Researcher: The surface this nanobody covers is a patch of strands and adjoining loops on a DUF4115 domain-containing protein from the Burkholderia cepacia complex.

The target sequence is: MAAGQSMIELKVKQDCWFSVRDKNGKELFSALVRAGETKQVAGDGPFKVTIGNKAGLDTVAFDGKPVDPAKYSAARGNVARFTLP

The starting nanobody is: QVQLVEYGGGSVQAGGYLRLSCVASGSISDFIRNGWYRQAPGKERELVASIDDYGDTSYADSVKGRFTISRDNAKNTVYLQMNSLKPEDTAVYYCAAVDLYNGGVQYWGQGTQVTVSS

This is the structural model for those sequences.
């Protein structure tokens, strides 16, 4: 992680799609995160985050702080989509 | 169960163009993300281009300005337009999808060969 960058941390209890785009639209990460894994993505915010299989989500953290679940509790289908910070 | 089938692969000389198509058994309007990947012999599969259901795209640096990903909901098809092809673009190309309902799974096509000769 470079100095001055932010970090997104995703923990999942089921396999979830995880995608992170930076402020320029570049997809910094896009893959399935397997049940029980933790994935960290560093970059320059703001970020657009997509999590498929939202029911399998455990926690999301931004720069070490838990993200308020209200940011991802409302979703179309089983998908969470939100910005960070 | 989503099924994806790629079309449009083939052999072309350097500087040429090809258009790949990915036809889905379900409606592509239910895909939250589509991607084109490629795998050359002895190399790992790599992302080439992606598009989400908002139309936002991303490209690998090696193909930026040459390749364009698009979706056509009326034809239920995802496309990859490949221009200014180079020998290093030679690979098997795979389409992939993540849908709204089963986001714990990424669906894959069987792949189509693209060969670019100098």
């Amino acid at each position: 992680m470079a100095a001055g960058q932010s970090m997104i941390e995703l923990k999942v209890k089921q396999d979830c799609w995880f995608s992170v785009r930076d402020k320029n639209g570049k997809e910094l990460f896009s893959a399935l995160v397997r049940a029980g894994e933790t994935k960290q993505v560093a970059g320059d915010g703001p970020f657009k985050v997509t999590i498929g299989n939202k029911a399998g989500l455990d926690t999301v953290a931004f720069d070490g702080k838990p993200v308020d679940p209200a940011k991802y509790s409302a979703a179309r289908g089983n998908v969470a989509r939100f910005t960070l910070p | 169960q989503v099924q994806l089938v790629e079309y449009g692969g083939g052999s072309v000389q350097a500087g040429g163009y090809l258009r790949l198509s990915c036809v889905a058994s379900g409606s592509i309007s239910d895909f939250i993300r589509n991607g084109w990947y490629r795998q050359a012999p002895g190399k790992e599969r790599e992302l080439v281009a992606s598009i989400d259901d908002y139309g936002d795209t991303s490209y690998a640096d090696s193909v930026k300005g040459r390749f364009t990903i698009s979706r056509d909901n009326a034809k239920n098809t995802v496309y990859l337009q490949m221009n200014s092809l180079k020998p290093e673009d030679t690979a098997v190309y795979y389409c992939a999808a993540v849908d709204l309902y089963n986001g714990g799974v990424q669906y894959w096509g069987q792949g189509t060969q693209v060969t670019v000769s100098s």

Modeller: Every structure and binding outcome here is computed rather than measured. Numbering runs sequentially along each chain, without an antibody scheme. The target offers Trp17, Leu32 and Val79 for hydrophobic packing, along with basic Arg21, Lys48 and Arg81 and acidic Glu27. The binder's CDR1 and CDR3 loops meet at that tryptophan, while CDR2 faces the basic residues. Each mutant is built on the template, meaning the best design so far.

Researcher: Could you help me understand how Asp53→Lys/Val98→Gly affects recognition of the target?

Modeller: Predicted recognition suffers badly. In the template, binder Asp53 forms a salt bridge with target Arg81, and binder Val98 rests against target Trp17. The mutant cannot be placed reliably. Charge repulsion and lost hydrophobic packing are both plausible causes, but their effects cannot be separated.

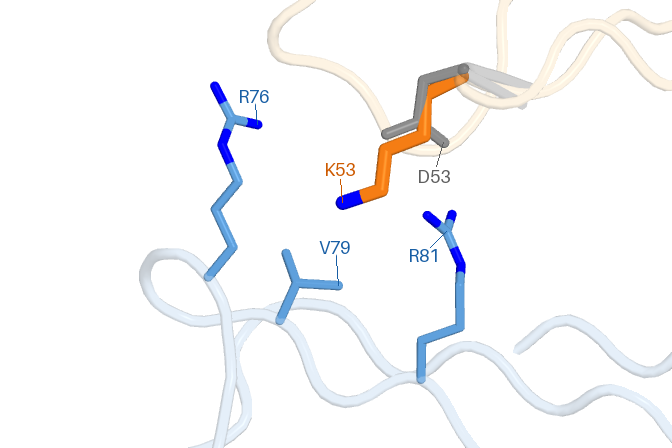
Asp53→Lys overlaid on the template's pose, with the old side chain gray, the new one orange, and target Arg76, Val79 and Arg81 blue. Only one of the repeated predictions is pictured each time, with dashes for its possible hydrogen bonds; the text follows the consensus of the predictions, so the two can differ.

Researcher: Which way does affinity move with Arg33→Ser/Ser58→Asn/Gly103→Pro?

Modeller: Sharply downward in the prediction, with no dependable pose. Binder Arg33 normally engages target Trp17, Glu27 and Ser30, and binder Ser58 also holds that glutamate. Binder Gly103 shares a backbone hydrogen bond with target Trp17. Serine lacks arginine's reach, and proline restricts the backbone and has no amide hydrogen, so several contacts may fail together.

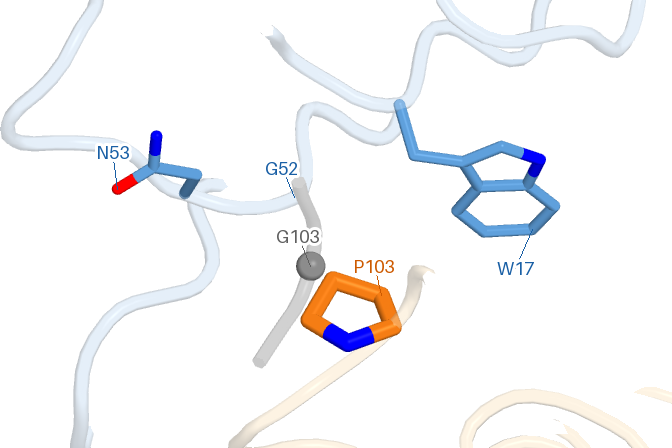
Gly103→Pro beside target Trp17, Gly52 and Asn53.

Researcher: Should Thr57→Ala/Gly103→Ala be avoided?

Modeller: Yes, modelled binding drops. The replaced residues lose their backbone hydrogen bonds to target Arg21 and Trp17, respectively, and binder Ala103 leans on target Gly52 instead. Binder Asp52 also loses its salt bridge to target Arg21. New bridges from binder Asp53 and Asp61 to target Arg76 and Lys26 apparently do not compensate.

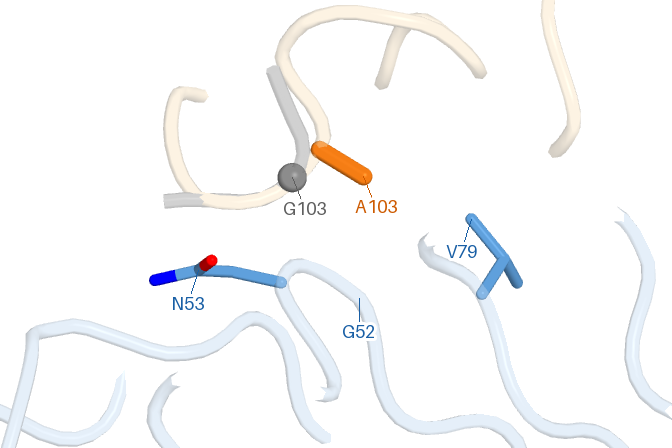
Gly103→Ala with target Gly52, Asn53 and Val79.

Researcher: Does Asp52→Glu/Val98→Ile help or hurt?

Modeller: It is predicted to hurt. Binder Ile98 still meets target Trp17. Binder Asp52 bridges target Arg21 and Lys48, whereas the longer glutamate pairs with target Arg21 and Arg81 and approaches the like charge of target Glu27. Binder Asp56 and Ser58 lose hydrogen bonds too, suggesting that an acid's length matters here.

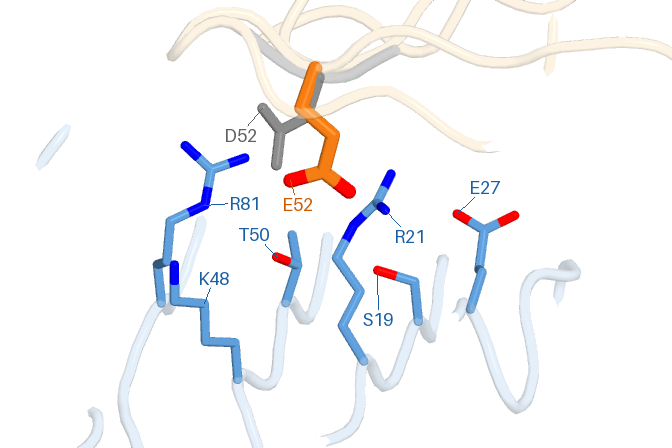
Asp52→Glu among target Arg21, Glu27, Lys48 and Arg81.

Researcher: What does Asp53→Tyr/Tyr54→Leu/Gly103→Arg do to recognition?

Modeller: Computed recognition suffers greatly, and no convincing complex emerges. The acid facing target Arg81 is gone, as is the ring lying against target Lys48 and Arg81. Arginine may also crowd the binder's backbone contact with target Trp17. No single replacement can be blamed.

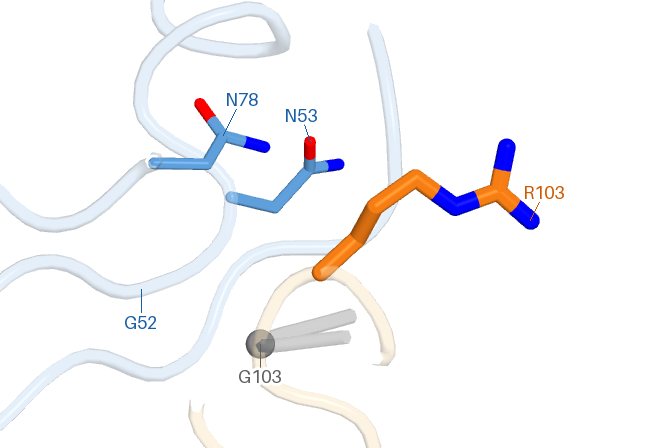
Gly103→Arg overlaid on the template's pose near target Gly52, Asn53 and Asn78.

Researcher: Where does affinity go with Asp56→Ile/Ser58→His/Val98→Ala?

Modeller: Predicted affinity falls steeply. The pose is uncertain, so only the old contacts offer clues. Isoleucine cannot keep binder Asp56's salt bridge to target Lys48, histidine may fit poorly where serine bonds to the backbone of target Glu27, and alanine offers target Trp17 less surface.

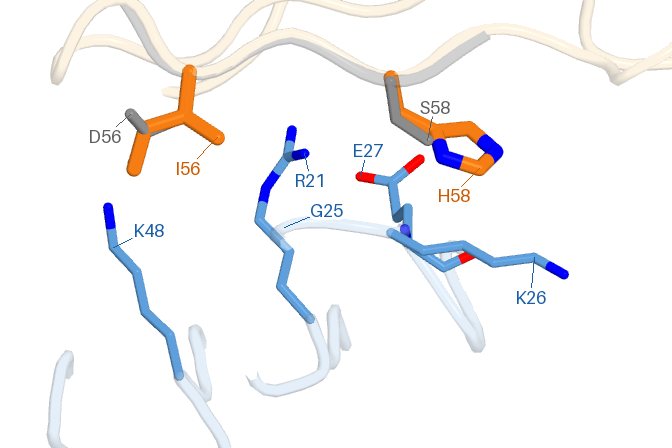
Asp56→Ile/Ser58→His overlaid on the template's pose near target Arg21, Glu27 and Lys48.

Researcher: Is Val98→Ile/Gly104→Asn something to avoid?

Modeller: Yes, expected binding drops heavily, without a trustworthy pose. Binder Gly104 only grazes target Asp15, Cys16, Leu32 and Asn53, but its flexibility may help shape CDR3. Isoleucine can contact target Trp17, as seen earlier, yet that mutant also loses ground, so either replacement could contribute.

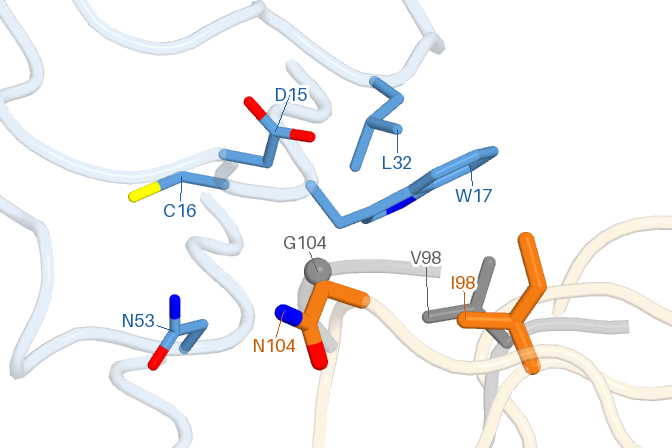
Val98→Ile/Gly104→Asn with target Asp15, Trp17, Leu32 and Asn53.

Researcher: Does Ile32→Leu/Arg33→Trp/Asp56→Glu help or hurt?

Modeller: It helps predicted binding, and this mutant becomes the template. Binder Trp33 gives up arginine's salt bridge to target Glu27 but hydrogen-bonds to it, while lying against target Trp17, Glu27 and Ser30. A broad ring with a hydrogen-bond donor plausibly suits that mixed aromatic and polar patch, though its contribution is not isolated. Binder Leu32 has looser contact with target Val79 than isoleucine does. Binder Glu56 keeps the backbone bond to target Arg21 but loses the bridge to target Lys48, and binder Tyr101 gains contact with target Gly77.

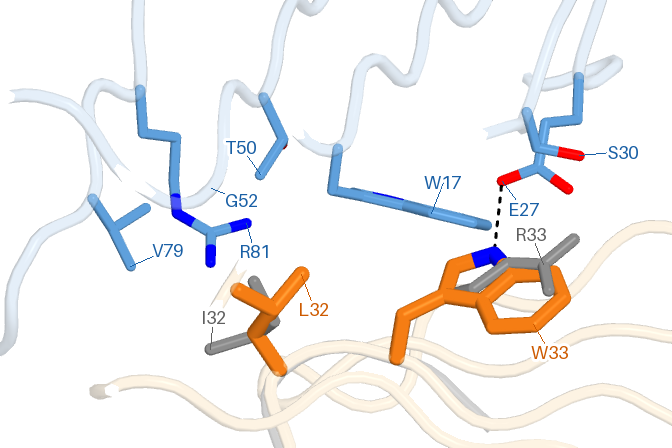
Ile32→Leu/Arg33→Trp with target Trp17, Glu27, Ser30 and Val79.

Researcher: How is recognition affected by Thr57→Glu/Gly104→Lys?

Modeller: It suffers severely in the model. Binder position 57 loses its backbone bond to target Arg21. Binder Lys104, however, hydrogen-bonds to target Gln14 and touches target Asp15 and Asn53, and binder Ser50 and Ser58 gain hydrogen bonds. These contacts do not explain so large a decline.

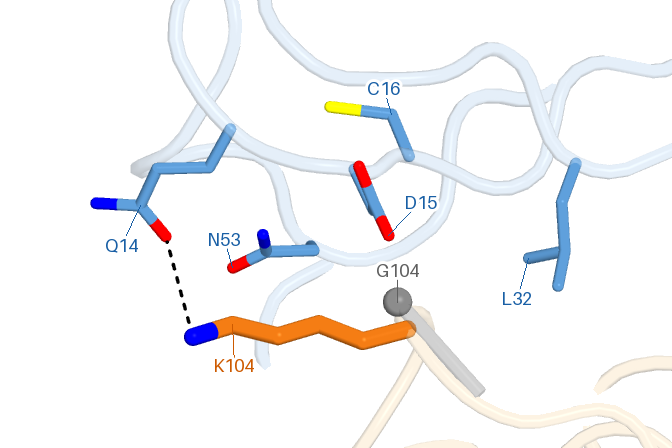
Gly104→Lys beside target Gln14, Asp15 and Asn53.

Researcher: In which direction does Val98→Trp/Gly103→Asn move affinity?

Modeller: Far downward, as computed, leaving no reliable placement. Both original residues meet target Trp17, valine through its side chain and glycine through its backbone. Enlarging both probably overfills that space.

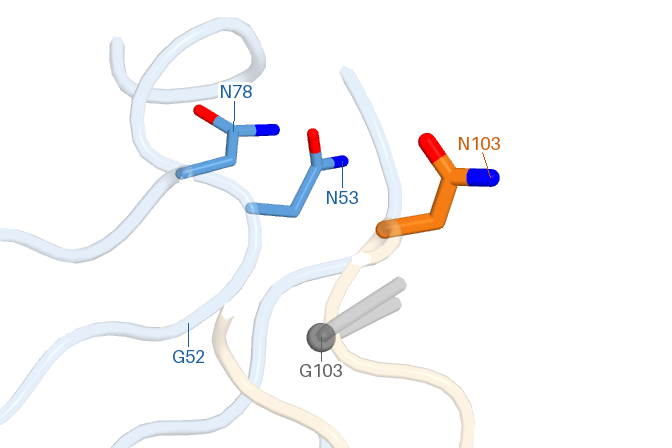
Gly103→Asn overlaid on the template's pose near target Gly52, Asn53 and Asn78.

Researcher: Should a designer avoid Asp53→Arg/Tyr54→Lys?

Modeller: Yes, predicted binding drops a long way, and the pose is unresolved. The template meets target Arg81 with a salt bridge from the aspartate and packing from the tyrosine. Two positive side chains in their place would probably repel it.

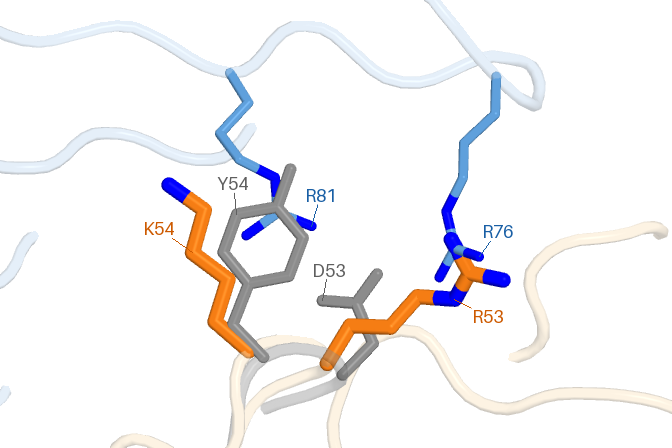
Asp53→Arg/Tyr54→Lys overlaid on the template's pose near target Arg76 and Arg81.

Researcher: Is Tyr54→Leu/Gly104→Ser/Gln106→Glu a help or a hindrance?

Modeller: A hindrance to modelled binding. Binder Leu54 preserves the packing against target Arg81, and binder Ser104 meets target Asp15. Binder Glu106 keeps glutamine's contact with target Leu32 but loses target Trp17. Although some contacts form elsewhere, binder Thr57 loses its bond to target Arg21, and binder Tyr101 leaves target Gly77. Poorer CDR3 packing may be part of the cost.

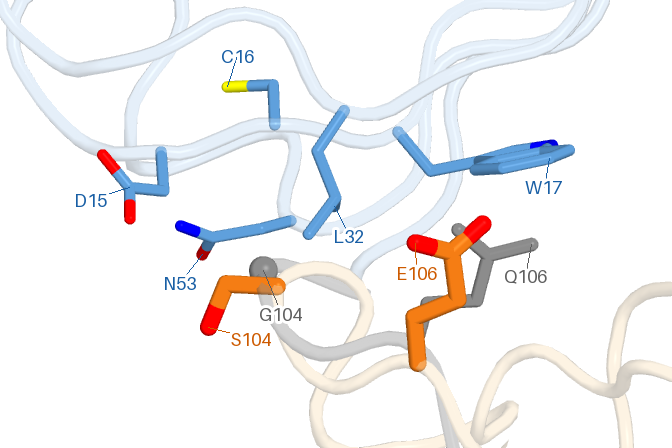
Gly104→Ser/Gln106→Glu with target Asp15, Trp17 and Leu32.

Researcher: I wonder how well the binder recognises the target with Tyr54→Phe/Gly104→Arg.

Modeller: Far less well, by prediction. Phenylalanine stays against target Arg81, and arginine reaches target Gln14, Asp15 and Asn53. Binder Thr57 and Tyr101 again lose their contacts, while binder Ser50 and Ser58 gain hydrogen bonds. The long side chain may shift how the binder sits, but the size of the loss is unexplained.

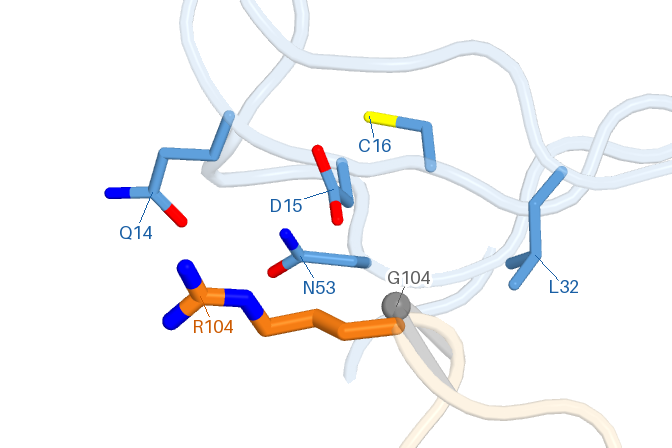
Gly104→Arg beside target Gln14, Asp15 and Asn53.

Researcher: Does affinity move up or down with Trp33→Phe/Tyr54→Lys?

Modeller: Computed affinity moves down. Binder Phe33 still touches target Trp17 and Ser30 but cannot hydrogen-bond to target Glu27, which also loses its bond from binder Ser50. Binder Lys54 lies along target Arg81, bringing like charges together. Either the missing donor or the repulsion could be responsible.

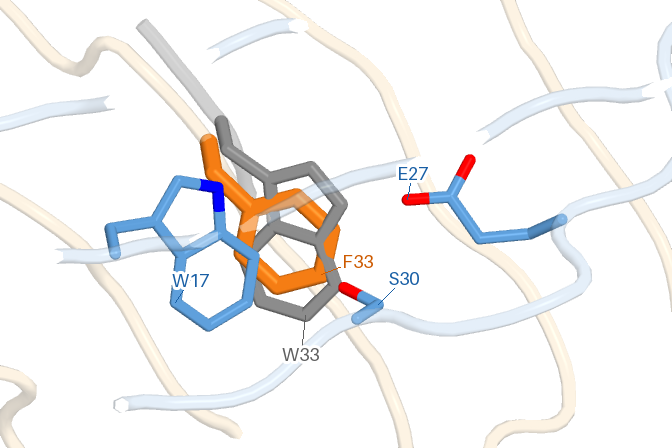
Trp33→Phe with target Trp17, Glu27 and Ser30.

Researcher: Should Tyr101→Met/Gly104→Asp be avoided?

Modeller: Not necessarily; predicted binding is about the same, and the template stays. Methionine takes over tyrosine's contact with target Gly77, and aspartate settles against target Asp15 and Asn53. So glycine is not indispensable at binder position 104. Binder Thr57 loses its backbone bond here too, which suggests that this loss alone does not explain the other declines.

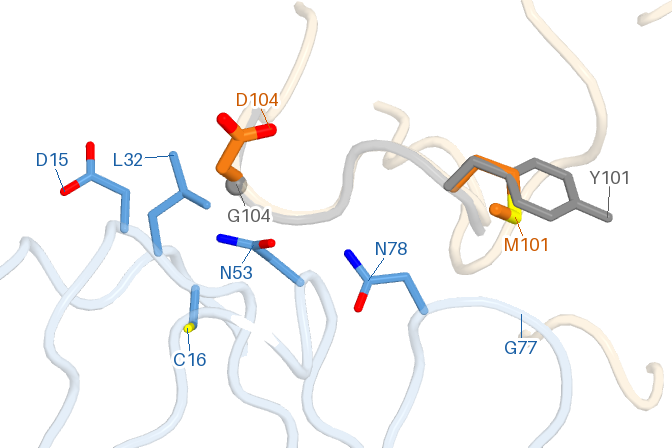
Tyr101→Met/Gly104→Asp with target Asp15, Asn53, Gly77 and Asn78.

Researcher: Does Tyr101→Phe/Gly104→Lys help or hurt?

Modeller: It hurts in the prediction. Binder Phe101 leaves target Gly77 and only brushes target Asn78. Binder Lys104 contacts target Asp15 and Asn53, just as aspartate does. A positive charge near that target acid looks attractive, yet no mutant offering one here benefits.

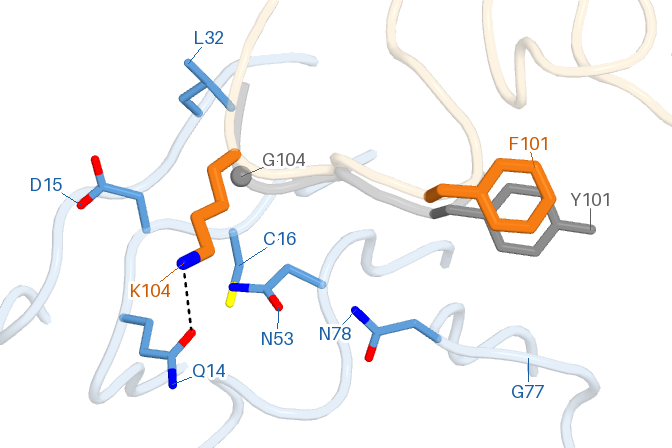
Tyr101→Phe/Gly104→Lys with target Asp15, Asn53, Gly77 and Asn78.

Researcher: What is the effect of Tyr54→Leu/Gln106→Arg on recognition?

Modeller: Predicted recognition improves, and both replacements enter the template. Binder Leu54 keeps the packing against target Arg81, and binder Arg106, like glutamine, lies against target Trp17 and Leu32. The new contacts are in CDR1: target Arg76 gains a backbone hydrogen bond from binder Ser29 and a salt bridge from binder Asp30, while binder Leu32 meets target Thr50. Arginine's long chain and flat tip may suit the tryptophan and leucine surface, but neither replacement appears alone, so the credit cannot be divided.

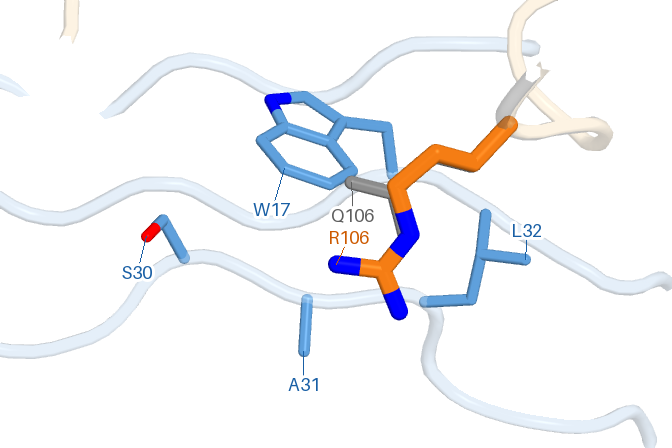
Gln106→Arg beside target Trp17, Ser30, Ala31 and Leu32.

Researcher: Which design is best overall?

Modeller: The one carrying Ile32→Leu/Arg33→Trp/Tyr54→Leu/Asp56→Glu/Gln106→Arg. It is predicted to bind far better than the starting nanobody, with a confidently modelled interface.

Its sequence is: QVQLVEYGGGSVQAGGYLRLSCVASGSISDFLWNGWYRQAPGKERELVASIDDLGETSYADSVKGRFTISRDNAKNTVYLQMNSLKPEDTAVYYCAAVDLYNGGVRYWGQGTQVTVSS

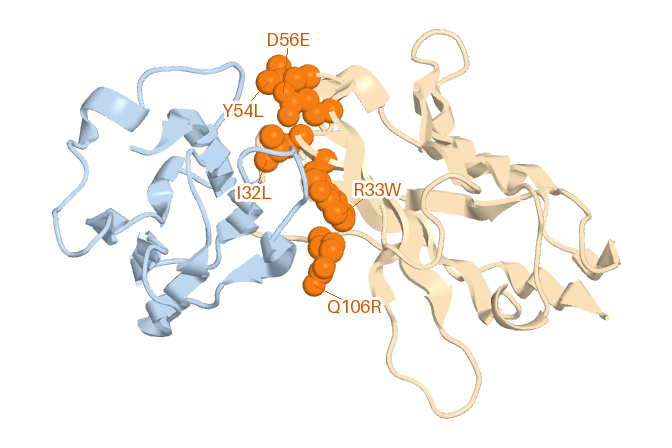
The whole final complex, with the target pale blue, the binder pale orange and side chains that differ from the start as orange spheres.

Researcher: What does this target want from a binder?

Modeller: The predictions favor close packing around target Trp17, using binder Trp33, a compact Val98 and a long Arg106, with Gly103 making the backbone hydrogen bond. At binder position 33, they favor a ring that can also donate a hydrogen bond to target Glu27, supported by binder Ser50 and Ser58.

They also favor acids opposite the target's basic residues: binder Asp52, Asp53 and Glu56 pair with target Arg21, Arg81 and Lys48, and binder Asp30 and Asp61 with target Arg76 and Lys26. Uncharged packing completes the interface, with binder Leu32 against target Thr50 and Val79, binder Leu54 against target Arg81, and binder Tyr101, or perhaps methionine, against target Gly77.

In the binder, the predictions argue against positive charges at 53, 54 and 104, anything larger than glycine at 103, lengthening Asp52 and resizing Val98. Because every mutant combines replacements, these preferences remain inferences.